# Minibinder mutations against a Pedobacter 4-phosphopantetheinyl transferase family protein

The target is a 4-phosphopantetheinyl transferase family protein from Pedobacter.

Target sequence: MLGNDIVDLQLAAKQSNWRRKGYLQKIFTEQEQDLIADAENQDQMVWLLWSMKEAAYKIVNIEIGERFYRPKSFECIPNFSEHLIKGKATYEDLELDTVSELNENFANTTATSEQNRKLEHYLLNNPNTYIEDFNKNSFQFRLVKNEANLPTIQDILTEEYGPASVSHHGRYVSIVHPSQFEPV

Starting binder sequence: QYEIYPDWDDDDDDLLDDLIAFIDTLIFGSPFRDDFDDPDDIVIFHFTDDIVIKFAGGEIYVINKARGRVAILDERYTDADDNDEAIEELFQ

Here is the predicted structure of the unmutated complex.
Amino acid sequence: MLGNDIVDLQLAAKQSNWRRKGYLQKIFTEQEQDLIADAENQDQMVWLLWSMKEAAYKIVNIEIGERFYRPKSFECIPNFSEHLIKGKATYEDLELDTVSELNENFANTTATSEQNRKLEHYLLNNPNTYIEDFNKNSFQFRLVKNEANLPTIQDILTEEYGPASVSHHGRYVSIVHPSQFEPV
Amino acid sequence: QYEIYPDWDDDDDDLLDDLIAFIDTLIFGSPFRDDFDDPDDIVIFHFTDDIVIKFAGGEIYVINKARGRVAILDERYTDADDNDEAIEELFQ
């Protein structure tokens, strides 16, 4: 399974007063609050950690089959050793791998429950036309919505369907799907 | 229509600050917004016995039943300071 989340940092800065008293304590674990406090860029760390929680939630929501709201139940630990940020998101006994891209414009995170699965990543800029834009530029895959109005990916040649995850915020649409649709 | 009872840590903190933090998370990253792009979907959060939040069609209705007050927030055009002011007025 996979999930993703993208945060437009410019828009998020207008939408949130995360420095307000008690705010971080309600959303983030003590360890995450320490990461934010020690960060060189605290705004980026807040939205990175939030994007990790949201990406992980998409997987857990499917596993449980229920909508719920418990952000502190997801504990996220990013690792900044490389150009891409590799991390872990933990919910109860479930541990998920995350990969994030973080810059001045966005925090873009993908969570997976399957190790070493190759993923295809796309970044688009119009939430109203992203399906048309994807399908116009892809010769291998077709993005469609299923009967539940959820995004799925189709291999054009085999006509087989696979999972997809779509997130949009502000200027950005992030799309992720597996390179191969067979479960590992 | 969906009804959620959030598992929100309600210790000795200020209810107003808790409510502001909760609503901010609905505006900038609600999981149901990415999964459900249907404007007809209605989500109701029972934050406390007296505080109910209704998310419908890109609008957030924050209802303080104890005081009979309602704030209406639009996630698309909101500024955090304007939202905080509107939420603060629910308790005046």

Every structure and binding outcome described here is computed rather than measured.

Round 1. Ile4→Ala + Asp10→Glu. Binder Ile4, in the first strand, grazes target Arg67, and loop residue Asp10 grazes target Lys26. The predicted call is no change in binding, and the starting design remains the incumbent. Neither new side chain holds a steady contact, but the old ones probably contribute too little here to be missed.

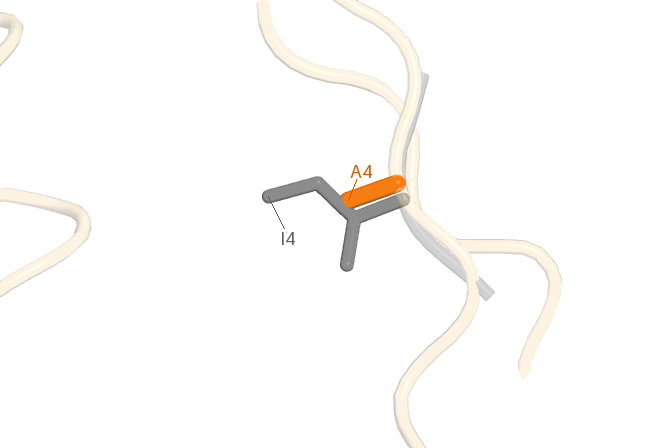
Ile4→Ala with the old binder laid onto the new pose, the old side chain gray and the new orange; target residues, blue in close-ups, are too distant to be drawn here. Each close-up shows one of several predicted models, with close polar atoms joined by dashes; the text counts only contacts that most of the models share.

Round 2. Thr25→Ser. Binder Thr25, in the first helix, lies against target Ile27 and Trp50 and hydrogen-bonds to Tyr69. The model says the mutation likely enhances binding, and the variant becomes the incumbent. Ser25 rests on target Trp50 and Tyr69, while binder Asp7 gains a backbone hydrogen bond to target Arg67. Removing a methyl group may ease the fit against the aromatic rings, though the contacts give no clear explanation.

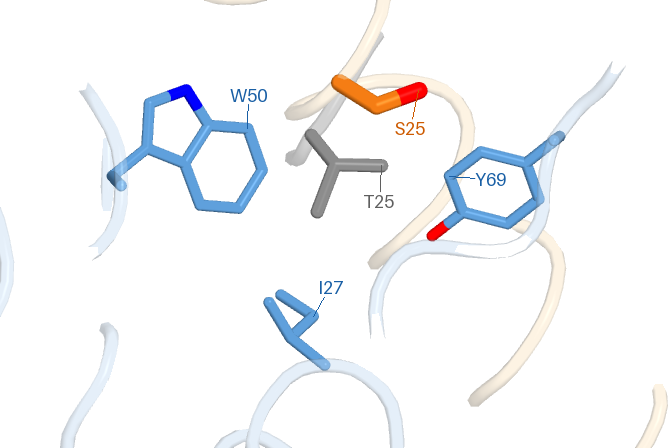
Thr25→Ser with target Ile27, Trp50 and Tyr69.

Round 3. Ser25→Asp + Phe28→Ser. Binder Ser25 touches target Trp50 and Tyr69; Phe28, in the same helix, contacts Ala12, Gln15, Ser16, Trp47, Trp50 and His169 and forms a backbone hydrogen bond to Trp50. The variant shows greatly reduced predicted binding and is dropped. Asp25 hydrogen-bonds to target Tyr69 but brings a negative charge close to Glu54. Ser28 retains packing only with target Trp47, and its backbone bond moves to His169. Repulsion and lost packing could both contribute.

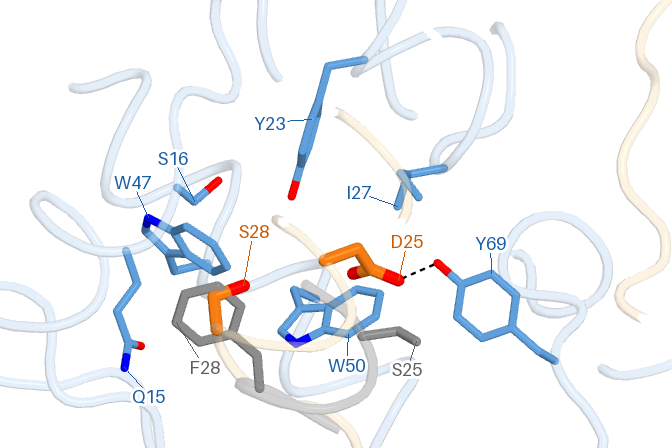
Phe28→Ser and Ser25→Asp with target Gln15, Ser16, Tyr23, Ile27, Trp47, Trp50 and Tyr69.

Round 4. Phe36→Glu + Asp84→Gly. Binder Phe36, in a loop, leans on target Arg67, and Asp84, in the third helix, forms a salt bridge with Arg20. The variant performs worse than the incumbent in the prediction and is discarded. The pose shifts, with Glu36 pairing with target Lys58 and hydrogen-bonding to Ser165 and the Val166 backbone, while Gly84 makes no stable contact. The new bonds apparently fail to offset the lost contacts, and glycine may also weaken the helix.

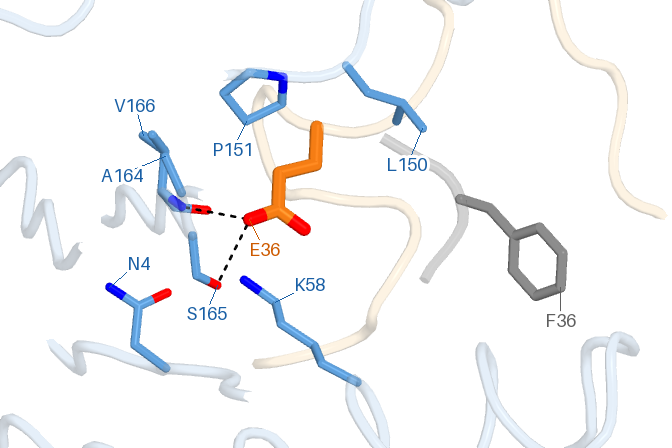
Phe36→Glu with the old binder laid onto the new pose, beside target Asn4, Lys58, Leu150, Pro151, Ala164, Ser165 and Val166.

Round 5. Pro31→Lys. Binder Pro31, in the second helix, sits against target Tyr57 and Lys58. Predicted affinity turns out essentially unchanged, so the incumbent stays. In a shifted pose, Lys31 keeps the contact with target Tyr57 alone. The hydrocarbon part of lysine may substitute adequately for the proline ring.

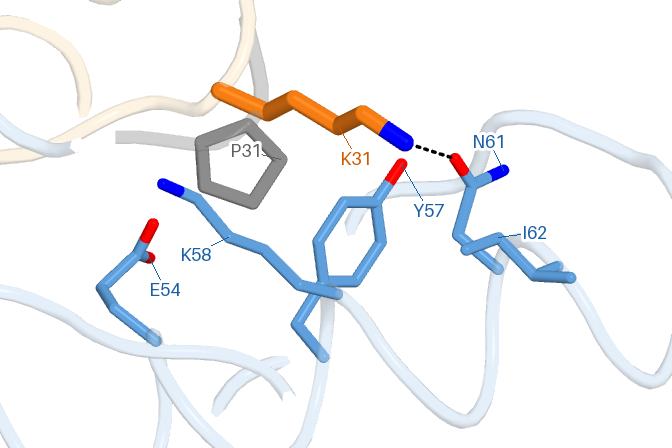
Pro31→Lys with target Glu54, Tyr57, Lys58, Asn61 and Ile62.

Round 6. Asp24→Arg. Binder Asp24, in the first helix, hydrogen-bonds to target Ser16 and Tyr23. The predicted call is a large reduction in binding, and the mutation is rejected. The pose moves, the hydrogen bonds disappear, and Arg24 touches only target Asn17. A long, positive side chain probably suits neither a site that favors a compact hydrogen-bond acceptor nor the nearby target Arg20.

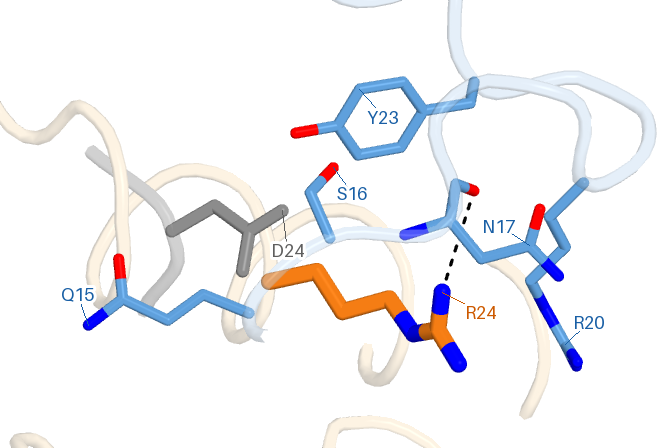
Asp24→Arg with target Gln15, Ser16, Asn17, Arg20 and Tyr23.

Round 7. Tyr77→Met + Ala80→Ser. Binder Tyr77, in a loop, contacts target Gln15; Ala80, in the third helix, touches Gln15, Ser16 and Asn17 and shares a backbone hydrogen bond with Lys14. According to the model, the pair likely has no effect on binding, and the incumbent stands. The pose shifts and Met77 loses contact, but Ser80 still reaches target Ser16 and keeps the Lys14 bond. That bond needs no particular side chain, which may explain the tolerance.

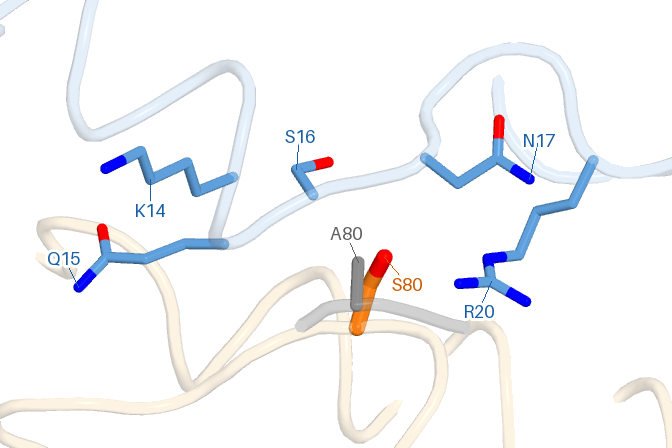
Ala80→Ser with target Lys14, Gln15, Ser16, Asn17 and Arg20.

Round 8. Phe28→Gln + Gly29→Ser. Binder Phe28 occupies the broad site around target Trp47 and Trp50, and the adjoining loop residue Gly29 only brushes Glu54. The variant shows improved predicted binding and becomes the incumbent. In a shifted pose, Gln28 preserves packing with both target tryptophans and the backbone bond to Trp50, while Ser29 adds a hydrogen bond to Glu54. Glutamine seems long enough to replace the ring, and serine offers the carboxylate a donor, but their contributions cannot be separated.

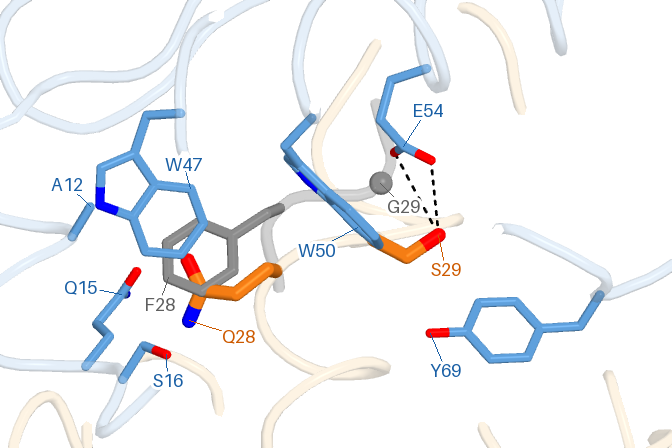
Phe28→Gln and Gly29→Ser with target Ala12, Gln15, Ser16, Trp47, Trp50, Glu54 and Tyr69.

Round 9. Pro6→Val + Ser25→Asp + Asp34→Lys + Asp38→Glu. Binder Pro6 skims target Tyr69, and Ser25 now hydrogen-bonds to Tyr69 and contacts Tyr23 and Ile27. Binder Asp34, in the second helix, pairs with target Lys58, while Asp38 has no lasting contact. The variant is predicted to perform far worse than the incumbent and is dropped. The model cannot place it reliably, so its contacts are unknown. Plausible causes include a positive charge facing target Lys58 and the return of an acid to binder position 25.

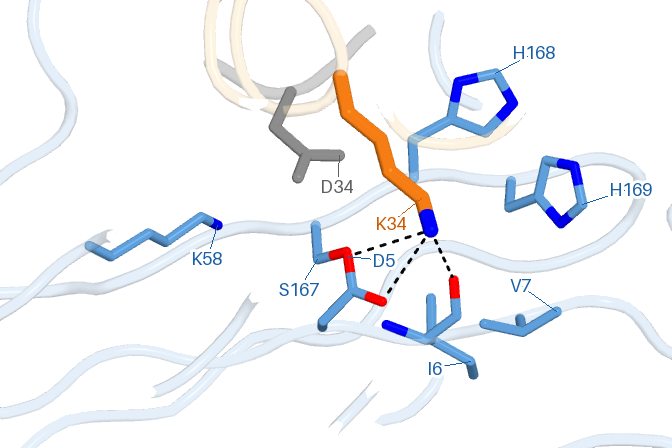
Asp34→Lys with target Asp5, Ile6, Val7, Lys58, Ser167, His168 and His169.

Round 10. Asp10→Gln + Asp24→Thr + Arg33→Leu + Thr78→Trp. Binder Asp10 pairs with target Lys26, and Asp24 bonds to Ser16, the Asn17 backbone and Arg20. Binder Arg33 hydrogen-bonds to the target His168 backbone, and Thr78 touches Leu11 and shares a backbone bond with Gln15. Computed affinity turns out much lower, and the incumbent is retained. Gln10 and Leu33 lose contact, Trp78 scarcely reaches the target, and Thr24 rests on target Ser16 and Tyr23 without bonding. Polar interactions vanish at every mutated site, so the cost may be shared.

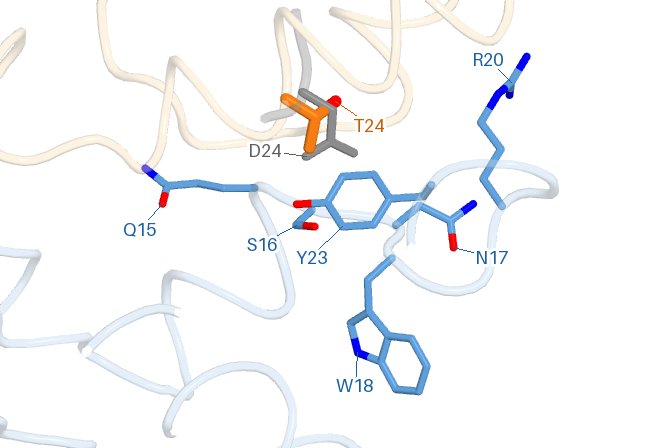
Asp24→Thr with target Gln15, Ser16, Asn17, Trp18, Arg20 and Tyr23.

Round 11. Ser25→Met + Gln28→Val + Phe36→Trp + Val43→Tyr. Binder Ser25 hydrogen-bonds to target Tyr69 and Gln28 lies against Trp47 and Trp50; neither Phe36 nor Val43 holds a steady contact in this incumbent. The predicted call is sharply reduced binding, and the set is discarded. Met25 reaches both target tryptophans but gives up the Tyr69 bonds, and Val28 trades its Trp50 backbone bond for one to His169. Binder Trp36 meets target Leu150, and Tyr43 meets Arg67. The added packing seems a poor exchange for the original hydrogen bonds, including those that binder Asp24 loses to target Ser16 and Arg20.

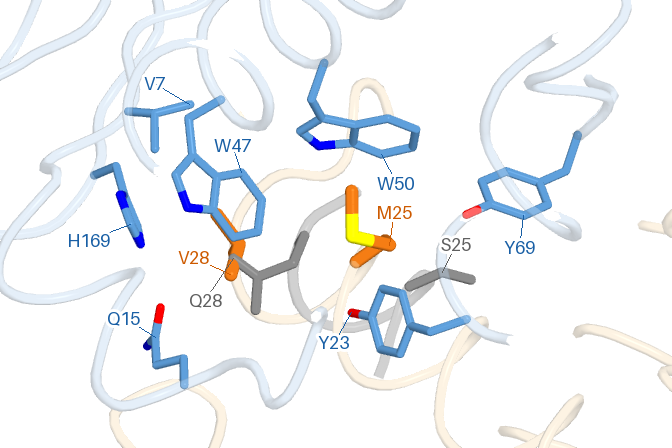
Gln28→Val and Ser25→Met with target Val7, Gln15, Tyr23, Trp47, Trp50, Tyr69 and His169.

Round 12. Tyr2→Phe + Glu3→Thr + Asp9→Val + Ala80→Val. Binder Tyr2, in the first strand, rests on target Arg67, while Glu3 and Asp9 have no regular partner. Binder Ala80 touches target Ser16 and bonds to the Lys14 backbone. The model indicates that the set likely enhances binding, and it becomes the incumbent. Phe2 keeps the Arg67 contact, Thr3 stays clear, and Val9 grazes target Lys26. Val80 retains the backbone bond and spreads across target Lys14, Gln15 and Ser16. This fuller packing may help, as may shedding unpaired acids from a very acidic binder, but no mutation is tested alone.

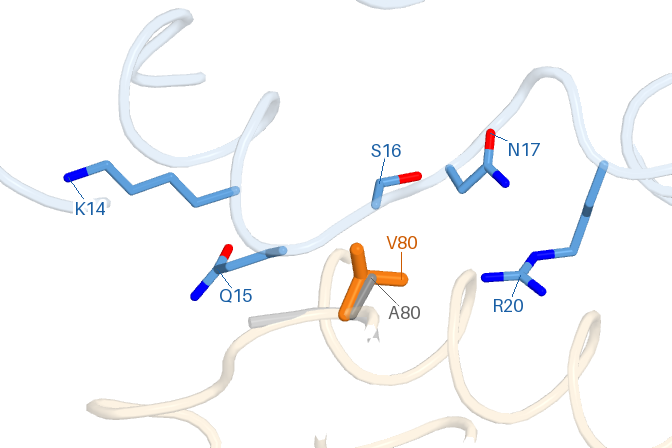
Ala80→Val with target Lys14, Gln15, Ser16, Asn17 and Arg20.

Round 13. Asp24→Gly. Binder Asp24 hydrogen-bonds to target Ser16 and the Asn17 backbone, forms a salt bridge with Arg20, and lies against Tyr23. The variant shows reduced predicted binding and is not kept. Gly24 makes only glancing contact with target Tyr23. Binder Asp17 picks up a salt bridge to target Arg20, but this apparently cannot replace the carboxylate's network, and glycine may loosen the helix as well.

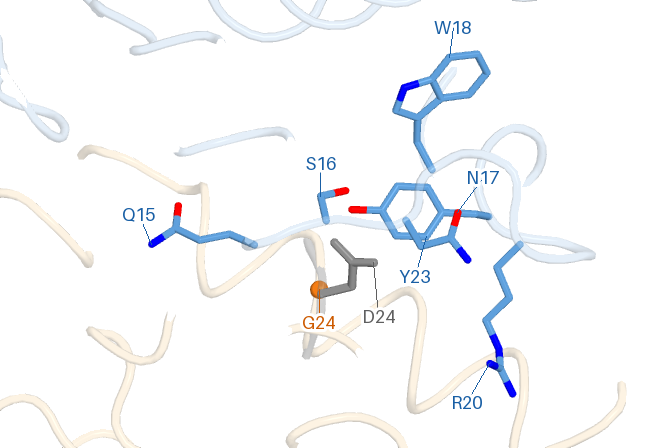
Asp24→Gly with target Gln15, Ser16, Asn17, Trp18, Arg20 and Tyr23.

Round 14. Arg33→Lys + Asp34→Glu. Binder Arg33 hydrogen-bonds to the target His168 backbone; Asp34 pairs with Lys58 and bonds to Ser167 and His168, although it lies near the like-charged Asp5. The variant is predicted to perform on par with the incumbent, which stays. Lys33 only skims the target, but Glu34 preserves the Lys58 salt bridge and the bonds to Ser167 and the His168 backbone. This site seems to accept an acid of either length.

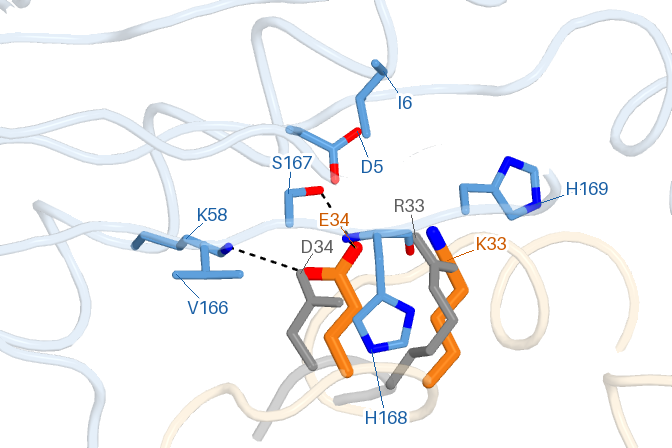
Asp34→Glu and Arg33→Lys with target Asp5, Ile6, Lys58, Val166, Ser167, His168 and His169.

Round 15. Ile20→Thr + Phe45→Leu. Binder Ile20, in the first helix, lies along target Arg20, and Phe45, in the second strand, contacts Tyr69. Modelled affinity turns out lower, and the pair is dropped. Thr20 hydrogen-bonds to target Arg20, whereas Leu45 no longer reaches Tyr69, and binder Ile4 slips off target Arg67 and Phe68. Weaker packing around this target loop is a plausible cause, though either mutation could be responsible.

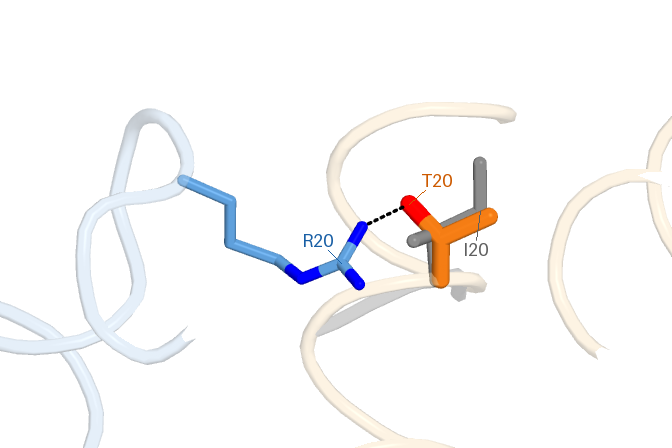
Ile20→Thr with target Arg20.

Round 16. Ile20→Glu. Binder Ile20 again starts out against target Arg20. The predicted call is no appreciable change in binding, and the incumbent remains. Glu20 forms a salt bridge with that arginine, perhaps adding little because binder Asp24 and Asp84 already pair with it. The tolerance here hints that Phe45→Leu is the costlier mutation in round 15.

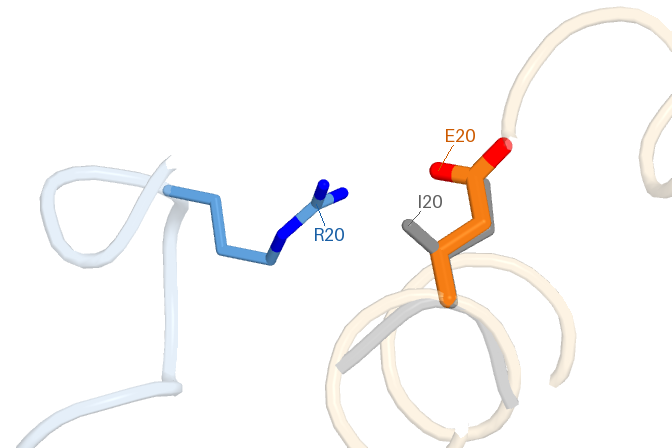
Ile20→Glu with target Arg20.

Round 17. Ser25→Lys + Phe32→Met. Binder Ser25 touches target Tyr23 and Ile27 and hydrogen-bonds to Tyr69, against which Phe32, in the second helix, also rests. By the model's account, the pair likely diminishes binding greatly, and it is rejected. Lys25 keeps the Tyr69 bonds and pairs with target Glu54, but binder Ser29 loses its own bond to Glu54, and Met32 loses contact. The long lysine may disrupt its neighbors' interactions, and the missing aromatic ring may add to the cost.

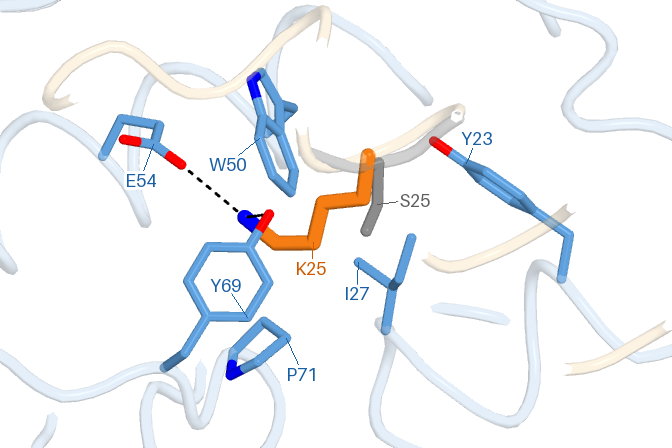
Ser25→Lys with target Tyr23, Ile27, Trp50, Glu54, Tyr69 and Pro71.

Round 18. Asp10→Ser + Asp24→Asn + Asp35→Glu + Glu75→Leu. Binder Asp10 brushes target Lys26, Asp24 bonds to Ser16, Asn17 and Arg20, Asp35 pairs with Arg67, and Glu75 makes a backbone hydrogen bond to Gln15. The variant shows far weaker predicted binding and is discarded. No trustworthy pose emerges, so the cause is uncertain. Loss of the charge at binder position 24 would be consistent with the other substitutions there.

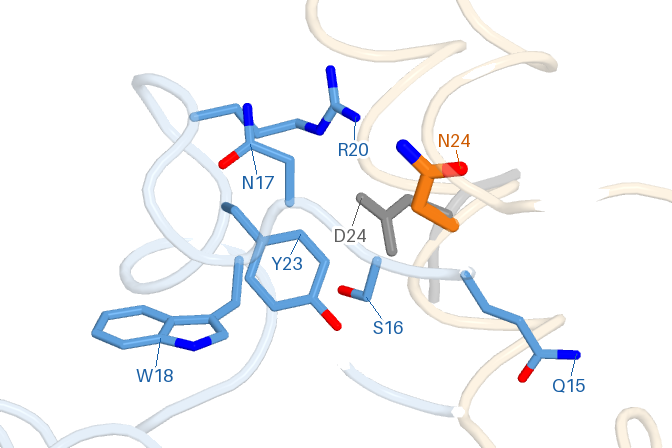
Asp24→Asn with the variant laid onto the earlier design's pose, beside target Gln15, Ser16, Asn17, Trp18, Arg20 and Tyr23.

The best design overall is the round 12 variant, which carries Tyr2→Phe + Glu3→Thr + Asp9→Val + Thr25→Ser + Phe28→Gln + Gly29→Ser + Ala80→Val. It is predicted to bind far better than the starting design, and its interface is modelled with confidence.

Final binder sequence: QFTIYPDWVDDDDDLLDDLIAFIDSLIQSSPFRDDFDDPDDIVIFHFTDDIVIKFAGGEIYVINKARGRVAILDERYTDVDDNDEAIEELFQ

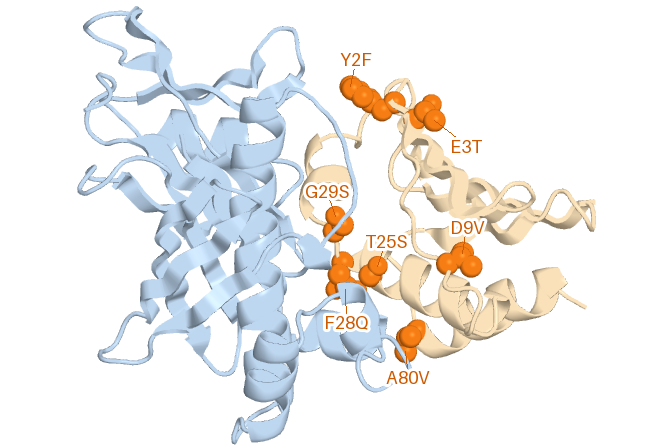
The whole final complex, with the target pale blue, the binder pale orange and side chains that differ from the start as orange spheres.

The predictions favor an interface carried by the binder's first two helices. Binder position 24 prefers aspartate, which ties together target Ser16, Asn17 and Arg20. Position 25 prefers a small, neutral serine beside target Tyr69. Glutamine at 28, against target Trp47 and Trp50, does well together with serine at 29, bonded to Glu54. Position 34 suits either acid, facing target Lys58, Ser167 and His168. On less direct evidence, the predictions also favor binder phenylalanines at 32 and 45 against target Tyr69, an acid at 84 near Arg20, and valine at 80 against Lys14, Gln15 and Ser16. Binder positions 20 and 31 allow some variation.

The clearest change to avoid is replacing binder Asp24. Designs with bulky or charged residues at 25, serine or valine at 28, or lysine at 34 also fare poorly in the predictions, though always alongside other mutations. New salt bridges or extra hydrophobic contacts bring no predicted gain in these rounds when they come at the expense of the established hydrogen bonds.